The target is an ArsR-type helix-turn-helix domain-containing protein from Gammaproteobacteria. The site addressed here comprises two strands, nearby loops and the start of a helix, and the binder is a 122-residue nanobody.

Target sequence: MDSIESAKVLKELGHPERLRVFQELSDVGLEGITVGELRDRLKLNGSTLSNYLSNLVAVNLVVQVREGKSIRCTANYDTFDAAFDYIRRNCGKCPATY

Starting nanobody: QVQLVESGGGLVQPGGSLRLSCAASGFTIKDYLVGWYRQAPGKQRELVARFFWSSGGRYADSVKGRFTISGDNAKNTVYLQMNSLKPEDTAVYYCNAQEVITADHDGGYSYWGQGTQVTVSS

Predicted starting complex, target first:
């Protein structure tokens, strides 16, 4: 993961409600959760949640698969870890301008 | 002709190791979210590991630290390395590939292998 990809991941998580969406997906566990169930848990309207999920999918923090009429969402922890590992790896040796 | 084929199962003693393979033909497995499931006799099928091609694997608590999932895109194959095997790991192991929804793909394709038996006994 390069600095541009890492910055995009951090940008999307820098929004409180998108962070809450990602944290809920992370807490759900290995099997994930459907968009409908996630909406009900977070008490968000459908269009708001759809926009947040779309942003998270675009940076590979969420992976979606279709199950009949439903869409199942899973958190991609490895994208999260890769973004923060990039920053950690470069912190002790990088000037503030990098 | 689309298929997923598991291989590498067998009989092993407690503490032993096996490597399962899930080979795809007729489609490109890296476009899919791959999971390894297992089903012991009289039990429901359970997800034990999931593989993200961009970033690696995630595991059920019961296998974390002992199992490792990995992919080889050149061979169109996903592997499950199983170490420190226990009798409770005895099951038929299945791989599943689910097409990822992207800007270019609506998803919907899902494939299962036929399963491979893993037996852990002294």
């Amino acid at each position: 993961m390069d600095s541009i990809e890492s910055a995009k991941v951090l940008k999307e998580l820098g929004h409180p409600e998108r962070l809450r969406v990602f944290q809920e997906l992370s807490d759900v566990g290995l099997e994930g959760i459907t968009v409908g169930e996630l909406r009900d848990r977070l008490k968000l309207n459908g269009s708001t949640l759809s926009n947040y999920l779309s942003n998270l999918v675009a940076v590979n923090l969420v992976v979606q698969v279709r199950e009949g009429k439903s869409i199942r969402c899973t958190a991609n922890y490895d994208t999260f870890d890769a973004a923060f590992d990039y920053i950690r790896r470069n912190c002790g040796k990088c000037p503030a301008t990098y | 002709q689309v298929q997923l084929v598991e291989s590498g199962g067998g009989l092993v003693q407690p503490g032993g190791s096996l490597r399962l393979s899930c080979a795809a033909s007729g489609f490109t497995i890296k476009d899919y979210l791959v999971g390894w499931y297992r089903q012991a006799p009289g039990k429901q099928r359970e997800l034990v590991a999931r593989f993200f091609w961009s970033s690696g694997g995630r595991y059920a608590d019961s296998v974390k630290g002992r199992f490792t999932i990995s992919g080889d895109n050149a061979k169109n194959t996903v592997y499950l390395q199983m170490n420190s095997l226990k009798p409770e790991d005895t099951a038929v192991y299945y791989c599943n590939a689910q097409e990822v929804i992207t800007a270019d793909h609506d998803g919907g394709y899902s494939y299962w292998g036929q399963g491979t038996q893993v037996t852990v006994s002294s």

Residues are numbered sequentially along each chain, without an antibody numbering scheme. All structures and changes in binding described here come from computation, not from experiment.

In the starting model, binder L33, Q98, V100 and I101 lie against the target strand running from V63 to R66. Binder CDR2 reaches target L30, V63 and N76 to D78, while framework residue L47 rests on target L30 and E31. Each round makes one or more substitutions in the template, meaning the best design so far.

Round 1 introduces G56S in CDR2, and predicted binding to the target is improved. The glycine only grazes target D78, whereas the serine hydrogen-bonds to it through both backbone and side chain. A hydroxyl and a backbone amide are natural partners for a carboxylate, and these bonds appear to outweigh the contacts that binder F52 and S55 lose with target N76. The variant becomes the template.

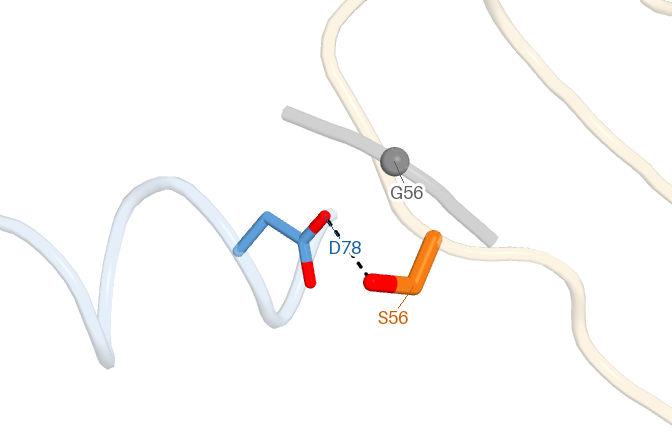
G56S beside target D78, with the old side chain in gray, the new one in orange and target residues in blue. In every panel, a dashed line is a polar contact in that particular model; only those that persist from model to model count as bonds in the text.

Round 2 combines R50H, S55Y and S56Y in CDR2, and predicted affinity is lower than the template's. Binder H50 keeps the hydrogen bond that arginine makes to the target L30 backbone but loses the one to E31. Binder Y55 spreads across target N76, Y77 and D78 and bonds to D78 through its backbone, while Y56 gives up both of the serine's bonds. A hydrogen bond between binder Q98 and target E67 also disappears. The added aromatic contact seemingly fails to repay these polar losses, and the template is unchanged.

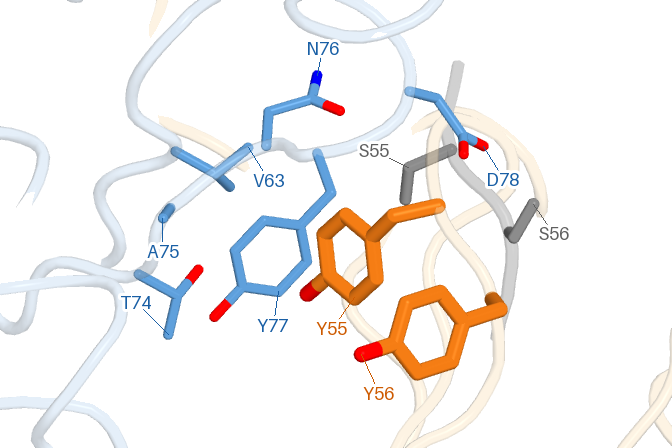
S55Y and S56Y with target residues including N76, Y77 and D78.

In round 3, the CDR3 variant Q98R is compared with the template, and its modelled binding is judged equivalent. Arginine stays against target V65 and replaces the hydrogen bond to E67 with a salt bridge, but it also approaches target R72. Attraction and repulsion may cancel, and Q98 is retained.

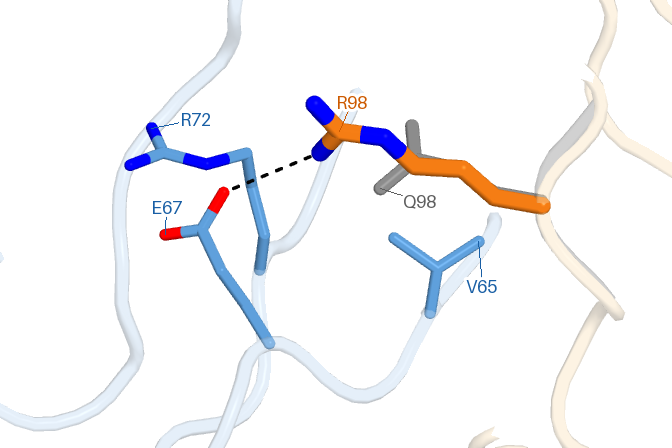
Q98R with target V65, E67 and R72.

Round 4 concerns S55R and S56A in CDR2 with D106Y in CDR3: predicted binding holds. Binder R55 only brushes target D78, forming no salt bridge, and A56 keeps the backbone bond to D78 while losing the side-chain bond. Binder Y106 preserves a backbone bond to target R66 and now lies against that residue, and binder F52 gains contact with target T74. Either the hydroxyl at position 56 is dispensable or these gains offset its loss. None of the three is kept.

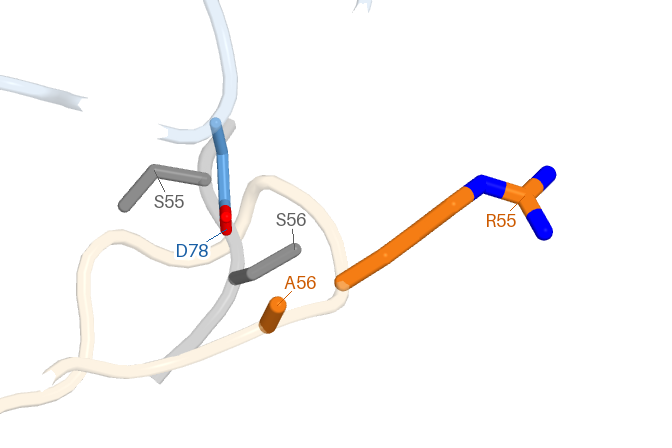
S55R and S56A near target D78, with the old binder laid onto the new pose.

In round 5, the CDR2 variant R58L is set against the template, and its computed binding is indistinguishable. The arginine rests against target Y77, whereas the leucine meets target L30. One nonpolar contact seems to stand in for another, and the template stays.

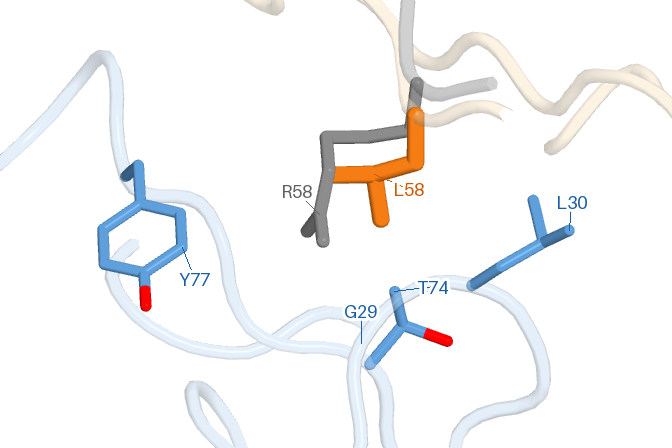
R58L with target residues including L30 and Y77.

Round 6 pairs R58L with Y109D in CDR3, and predicted binding is preserved. Here the leucine reaches both target L30 and Y77, without evident benefit. Neither tyrosine nor aspartate at binder position 109 makes a lasting contact with the target, consistent with tolerance of the change. The pair is not adopted.

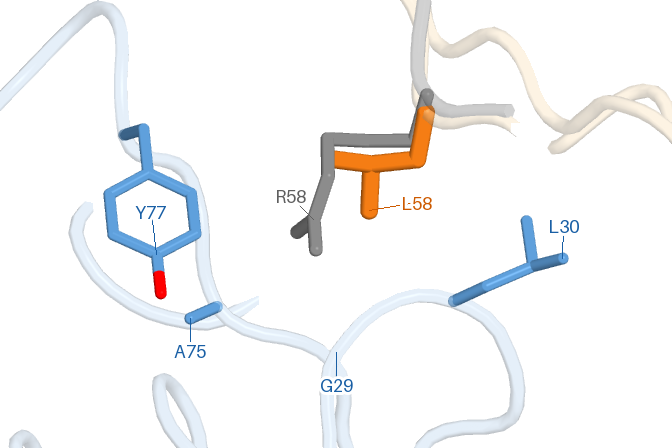
R58L with target G29, L30, A75 and Y77.

Round 7 makes I101L and G108H in CDR3, and expected affinity is lower than the template's. Binder L101 keeps the backbone-to-backbone hydrogen bond with target Q64 and the contacts with Q64, V65 and I71, but no longer touches R66. Binder H108 leans against target R66 instead, and the bond from binder Q98 to target E67 is lost. Isoleucine's β-branched shape may suit this strand-like pairing better, although the two substitutions cannot be separated. Both are discarded.

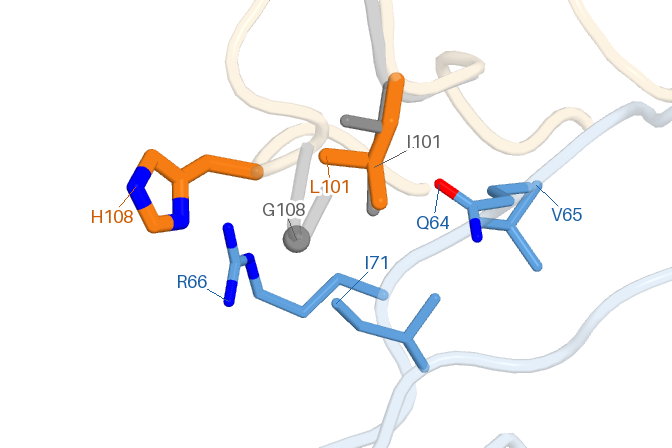
I101L and G108H with target Q64, V65, R66 and I71.

In round 8, a variant carrying S54Q in CDR2 with I101S and G108Q in CDR3 is assessed, and its predicted binding is judged far worse. Binder S101 retains the backbone bond to target Q64 but loses all of isoleucine's packing against Q64, V65, R66 and I71. Binder Q54 only skims the target, Q108 makes no stable contact, and D106 loses its backbone bond to target R66. Loss of the hydrophobic side chain at position 101 is the likeliest cause, though it is not tested alone. The template stands.

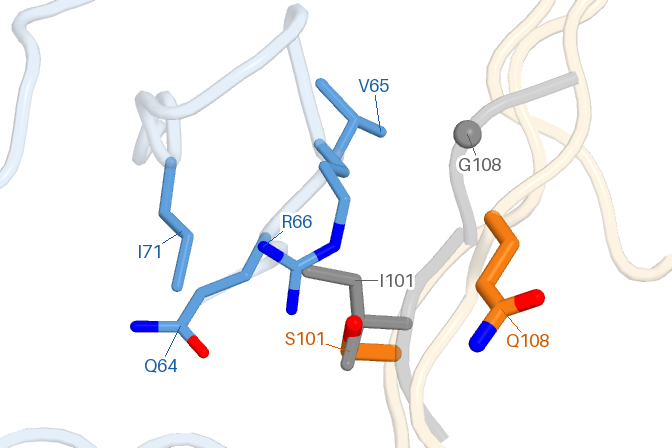
I101S and G108Q with target Q64, V65, R66 and I71.

Round 9 concerns L33N in CDR1, F52I in CDR2 and G108D in CDR3: predicted binding worsens sharply. In the template, binder L33 and F52 cover target V65 and V63, respectively. The variant cannot be placed on the target with confidence, so its contacts are unknown. A polar residue and a smaller one may cover these valines poorly, but G108D could also contribute. The set is dropped.

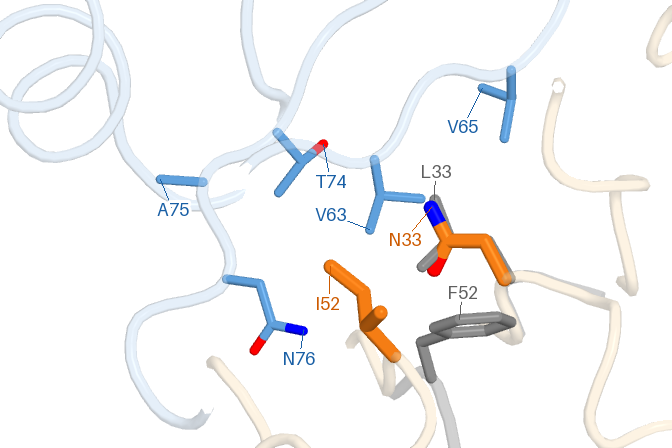
F52I and L33N with target residues including V63 and V65.

In round 10, the CDR1 variant L33M is set against the template and proves indistinguishable in modelled binding. The side chain's contact shifts from target V65 to V63. Methionine remains hydrophobic and still finds a valine, which plausibly explains the tolerance. L33 is retained.

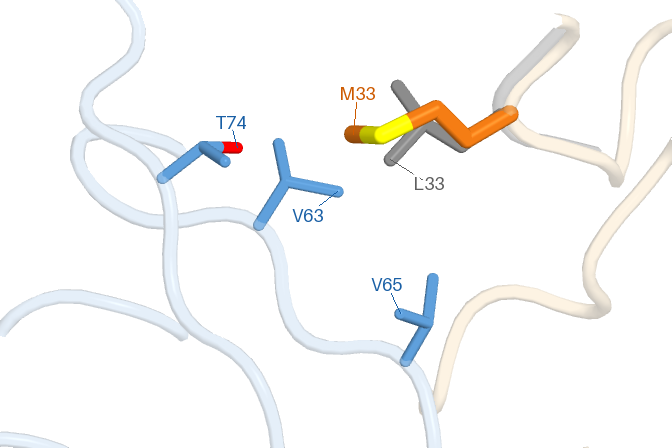
L33M with target V63, V65 and T74.

Round 11 introduces R50I in CDR2 and G108W in CDR3, and predicted binding is impaired. Isoleucine touches target L30 but cannot donate arginine's hydrogen bonds to the L30 and E31 backbone. Tryptophan settles against target R66, while binder Q98 again loses its bond to target E67. As in round 2, nonpolar contact seems a poor exchange for hydrogen bonds, and neither substitution is kept.

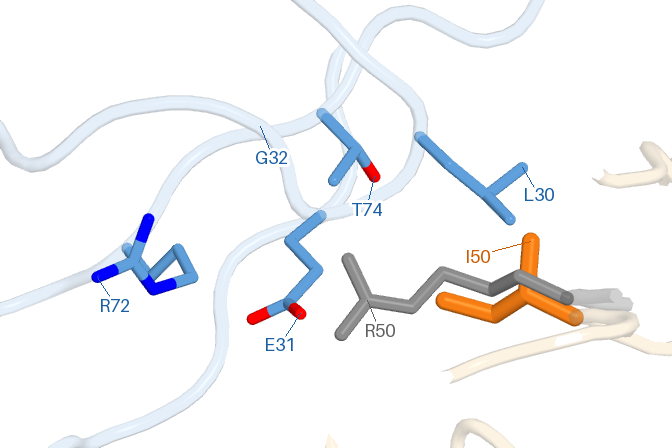
R50I with target residues including L30, E31 and G32.

Round 12 combines W53G and R58L in CDR2, and predicted affinity is higher than the template's. Binder L58 contacts target L30 and Y77, where arginine meets only Y77, and position 53 has no persistent target contact before or after. Because R58L is neutral in rounds 5 and 6, the gain appears to need W53G, alone or together with the leucine. The contacts do not explain why, although glycine might let the loop settle more easily. This variant becomes the template.

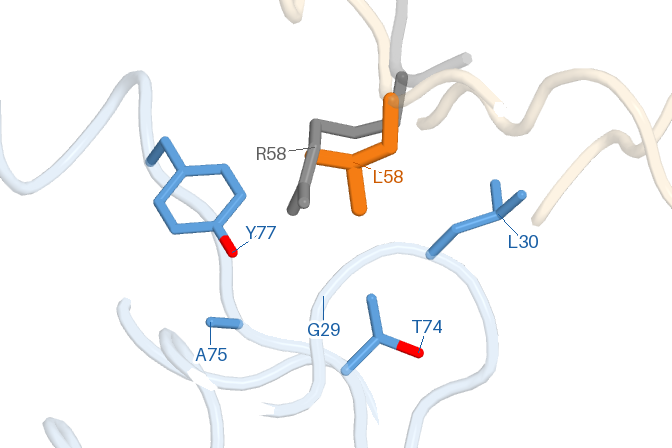
R58L with target residues including L30, T74 and Y77.

In round 13, the CDR3 variant D106P is compared with the new template, and its computed binding is judged equivalent. The backbone hydrogen bond to target R66 survives, presumably through the carbonyl, since proline has no amide hydrogen. The aspartate side chain thus seems to add little in this template, which is left unchanged.

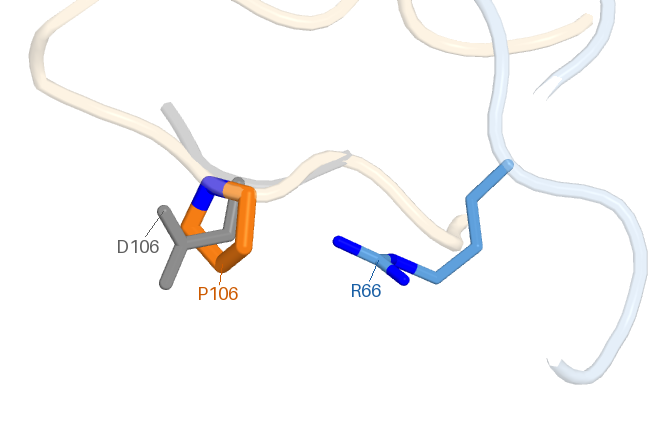
D106P beside target R66.

Round 14 concerns S54K, S56G and L58I in CDR2: predicted binding worsens. Binder K54, like the serine, is only marginally in contact with target D78, and I58 keeps leucine's partners, target L30 and Y77. Glycine at position 56 forfeits both hydrogen bonds to D78, and binder L47 loses contact with target E31. The reversal of round 1 is a plausible cause, though the other substitutions may share in it. None is carried forward.

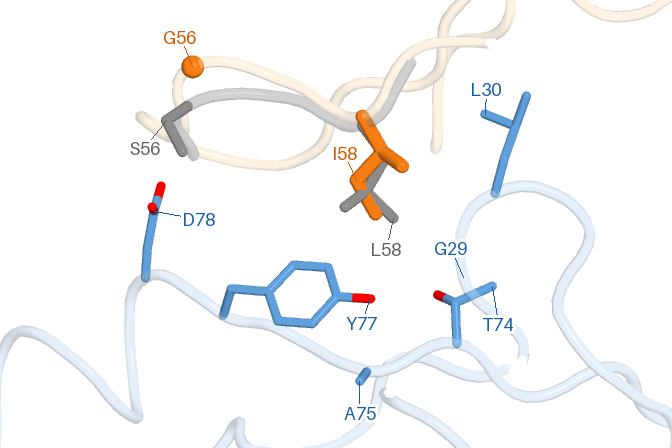
L58I and S56G with target residues including L30, Y77 and D78.

In round 15, the CDR2 variant L58Y is set against the template, and its predicted binding is far inferior. Tyrosine meets the same target residues as leucine, L30 and Y77, so the contacts alone do not account for the result. A rigid ring may fit poorly in a space that accepts leucine or a flexible arginine. L58 remains.

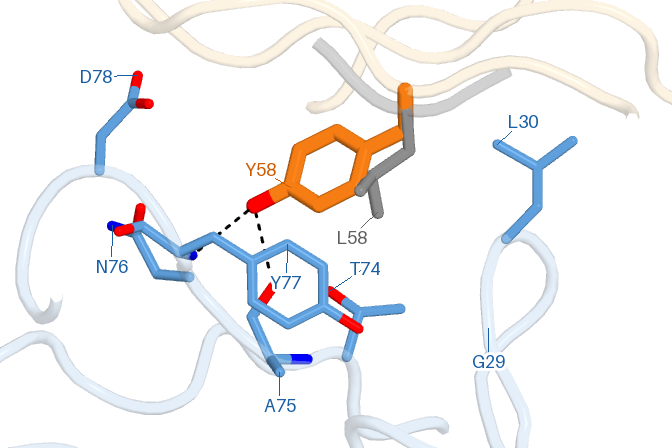
L58Y with target residues including L30 and Y77.

Round 16 introduces S56T in CDR2 with V100L and G107N in CDR3, and predicted binding is improved. Binder T56 keeps both hydrogen bonds to target D78, L100 still covers target V63, and N107 makes no lasting contact. Elsewhere, binder F52 regains target N76, and binder D106 exchanges its backbone bond to target R66 for packing and a salt bridge. The benefit may therefore come from repositioned neighbors, and no single substitution can be credited. All three enter the template.

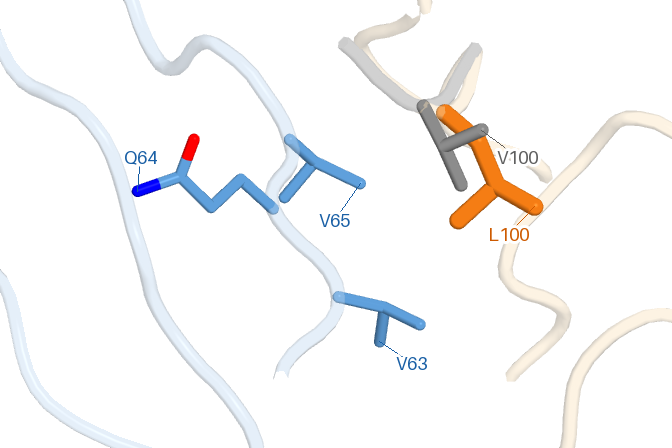
V100L with target V63, Q64 and V65.

Round 17 makes E99G in CDR3, and expected affinity is far lower than the template's. Glutamate and glycine both have only glancing contact with target Q64, V65 and R66, so direct contacts offer no explanation. Glycine may loosen the segment that presents binder Q98, L100 and I101 to the target strand. E99 is retained.

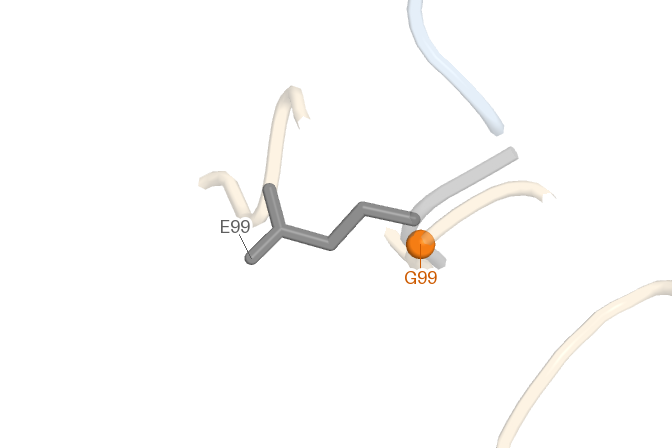
E99G, with no target residue close enough to be drawn.

The best design overall is the round 16 variant, which differs from the start by W53G, G56T, R58L, V100L and G107N. Its interface is modelled with confidence, and its predicted binding is far better than that of the starting nanobody.

Final nanobody: QVQLVESGGGLVQPGGSLRLSCAASGFTIKDYLVGWYRQAPGKQRELVARFFGSSTGLYADSVKGRFTISGDNAKNTVYLQMNSLKPEDTAVYYCNAQELITADHDNGYSYWGQGTQVTVSS

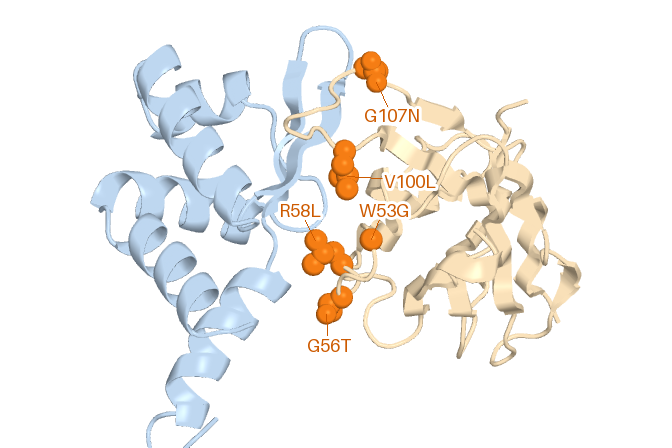
The final complex, with the target in pale blue, the binder in pale orange and side chains that differ from the start as orange spheres.

Along the target strand, the predictions favor hydrophobic cover for V63 and V65, supplied by binder L33 (or methionine), F52 and L100. They also favor isoleucine at binder position 101, pairing with the target Q64 backbone while its side chain reaches V65, R66 and I71. Binder Q98 bonds to target E67, with no predicted advantage from arginine. Binder D106 pairs with target R66 in the final model, although earlier templates tolerate other residues at 106.

In CDR2, the predictions favor a small residue at position 56, preferably serine or threonine, to hydrogen-bond with target D78. They favor arginine at 50 for the target L30 and E31 backbone, and leucine at 58 against target L30 and Y77, together with glycine at 53.

The clearest substitutions to avoid are tyrosine at binder position 58 and glycine at 99, each strongly disfavored on its own, followed by glycine at 56. Replacing binder R50, F52, I101 or G108, or placing a polar residue at 33 or a bulky one at 56, also accompanies weaker predicted binding, but that evidence comes only from combined substitutions.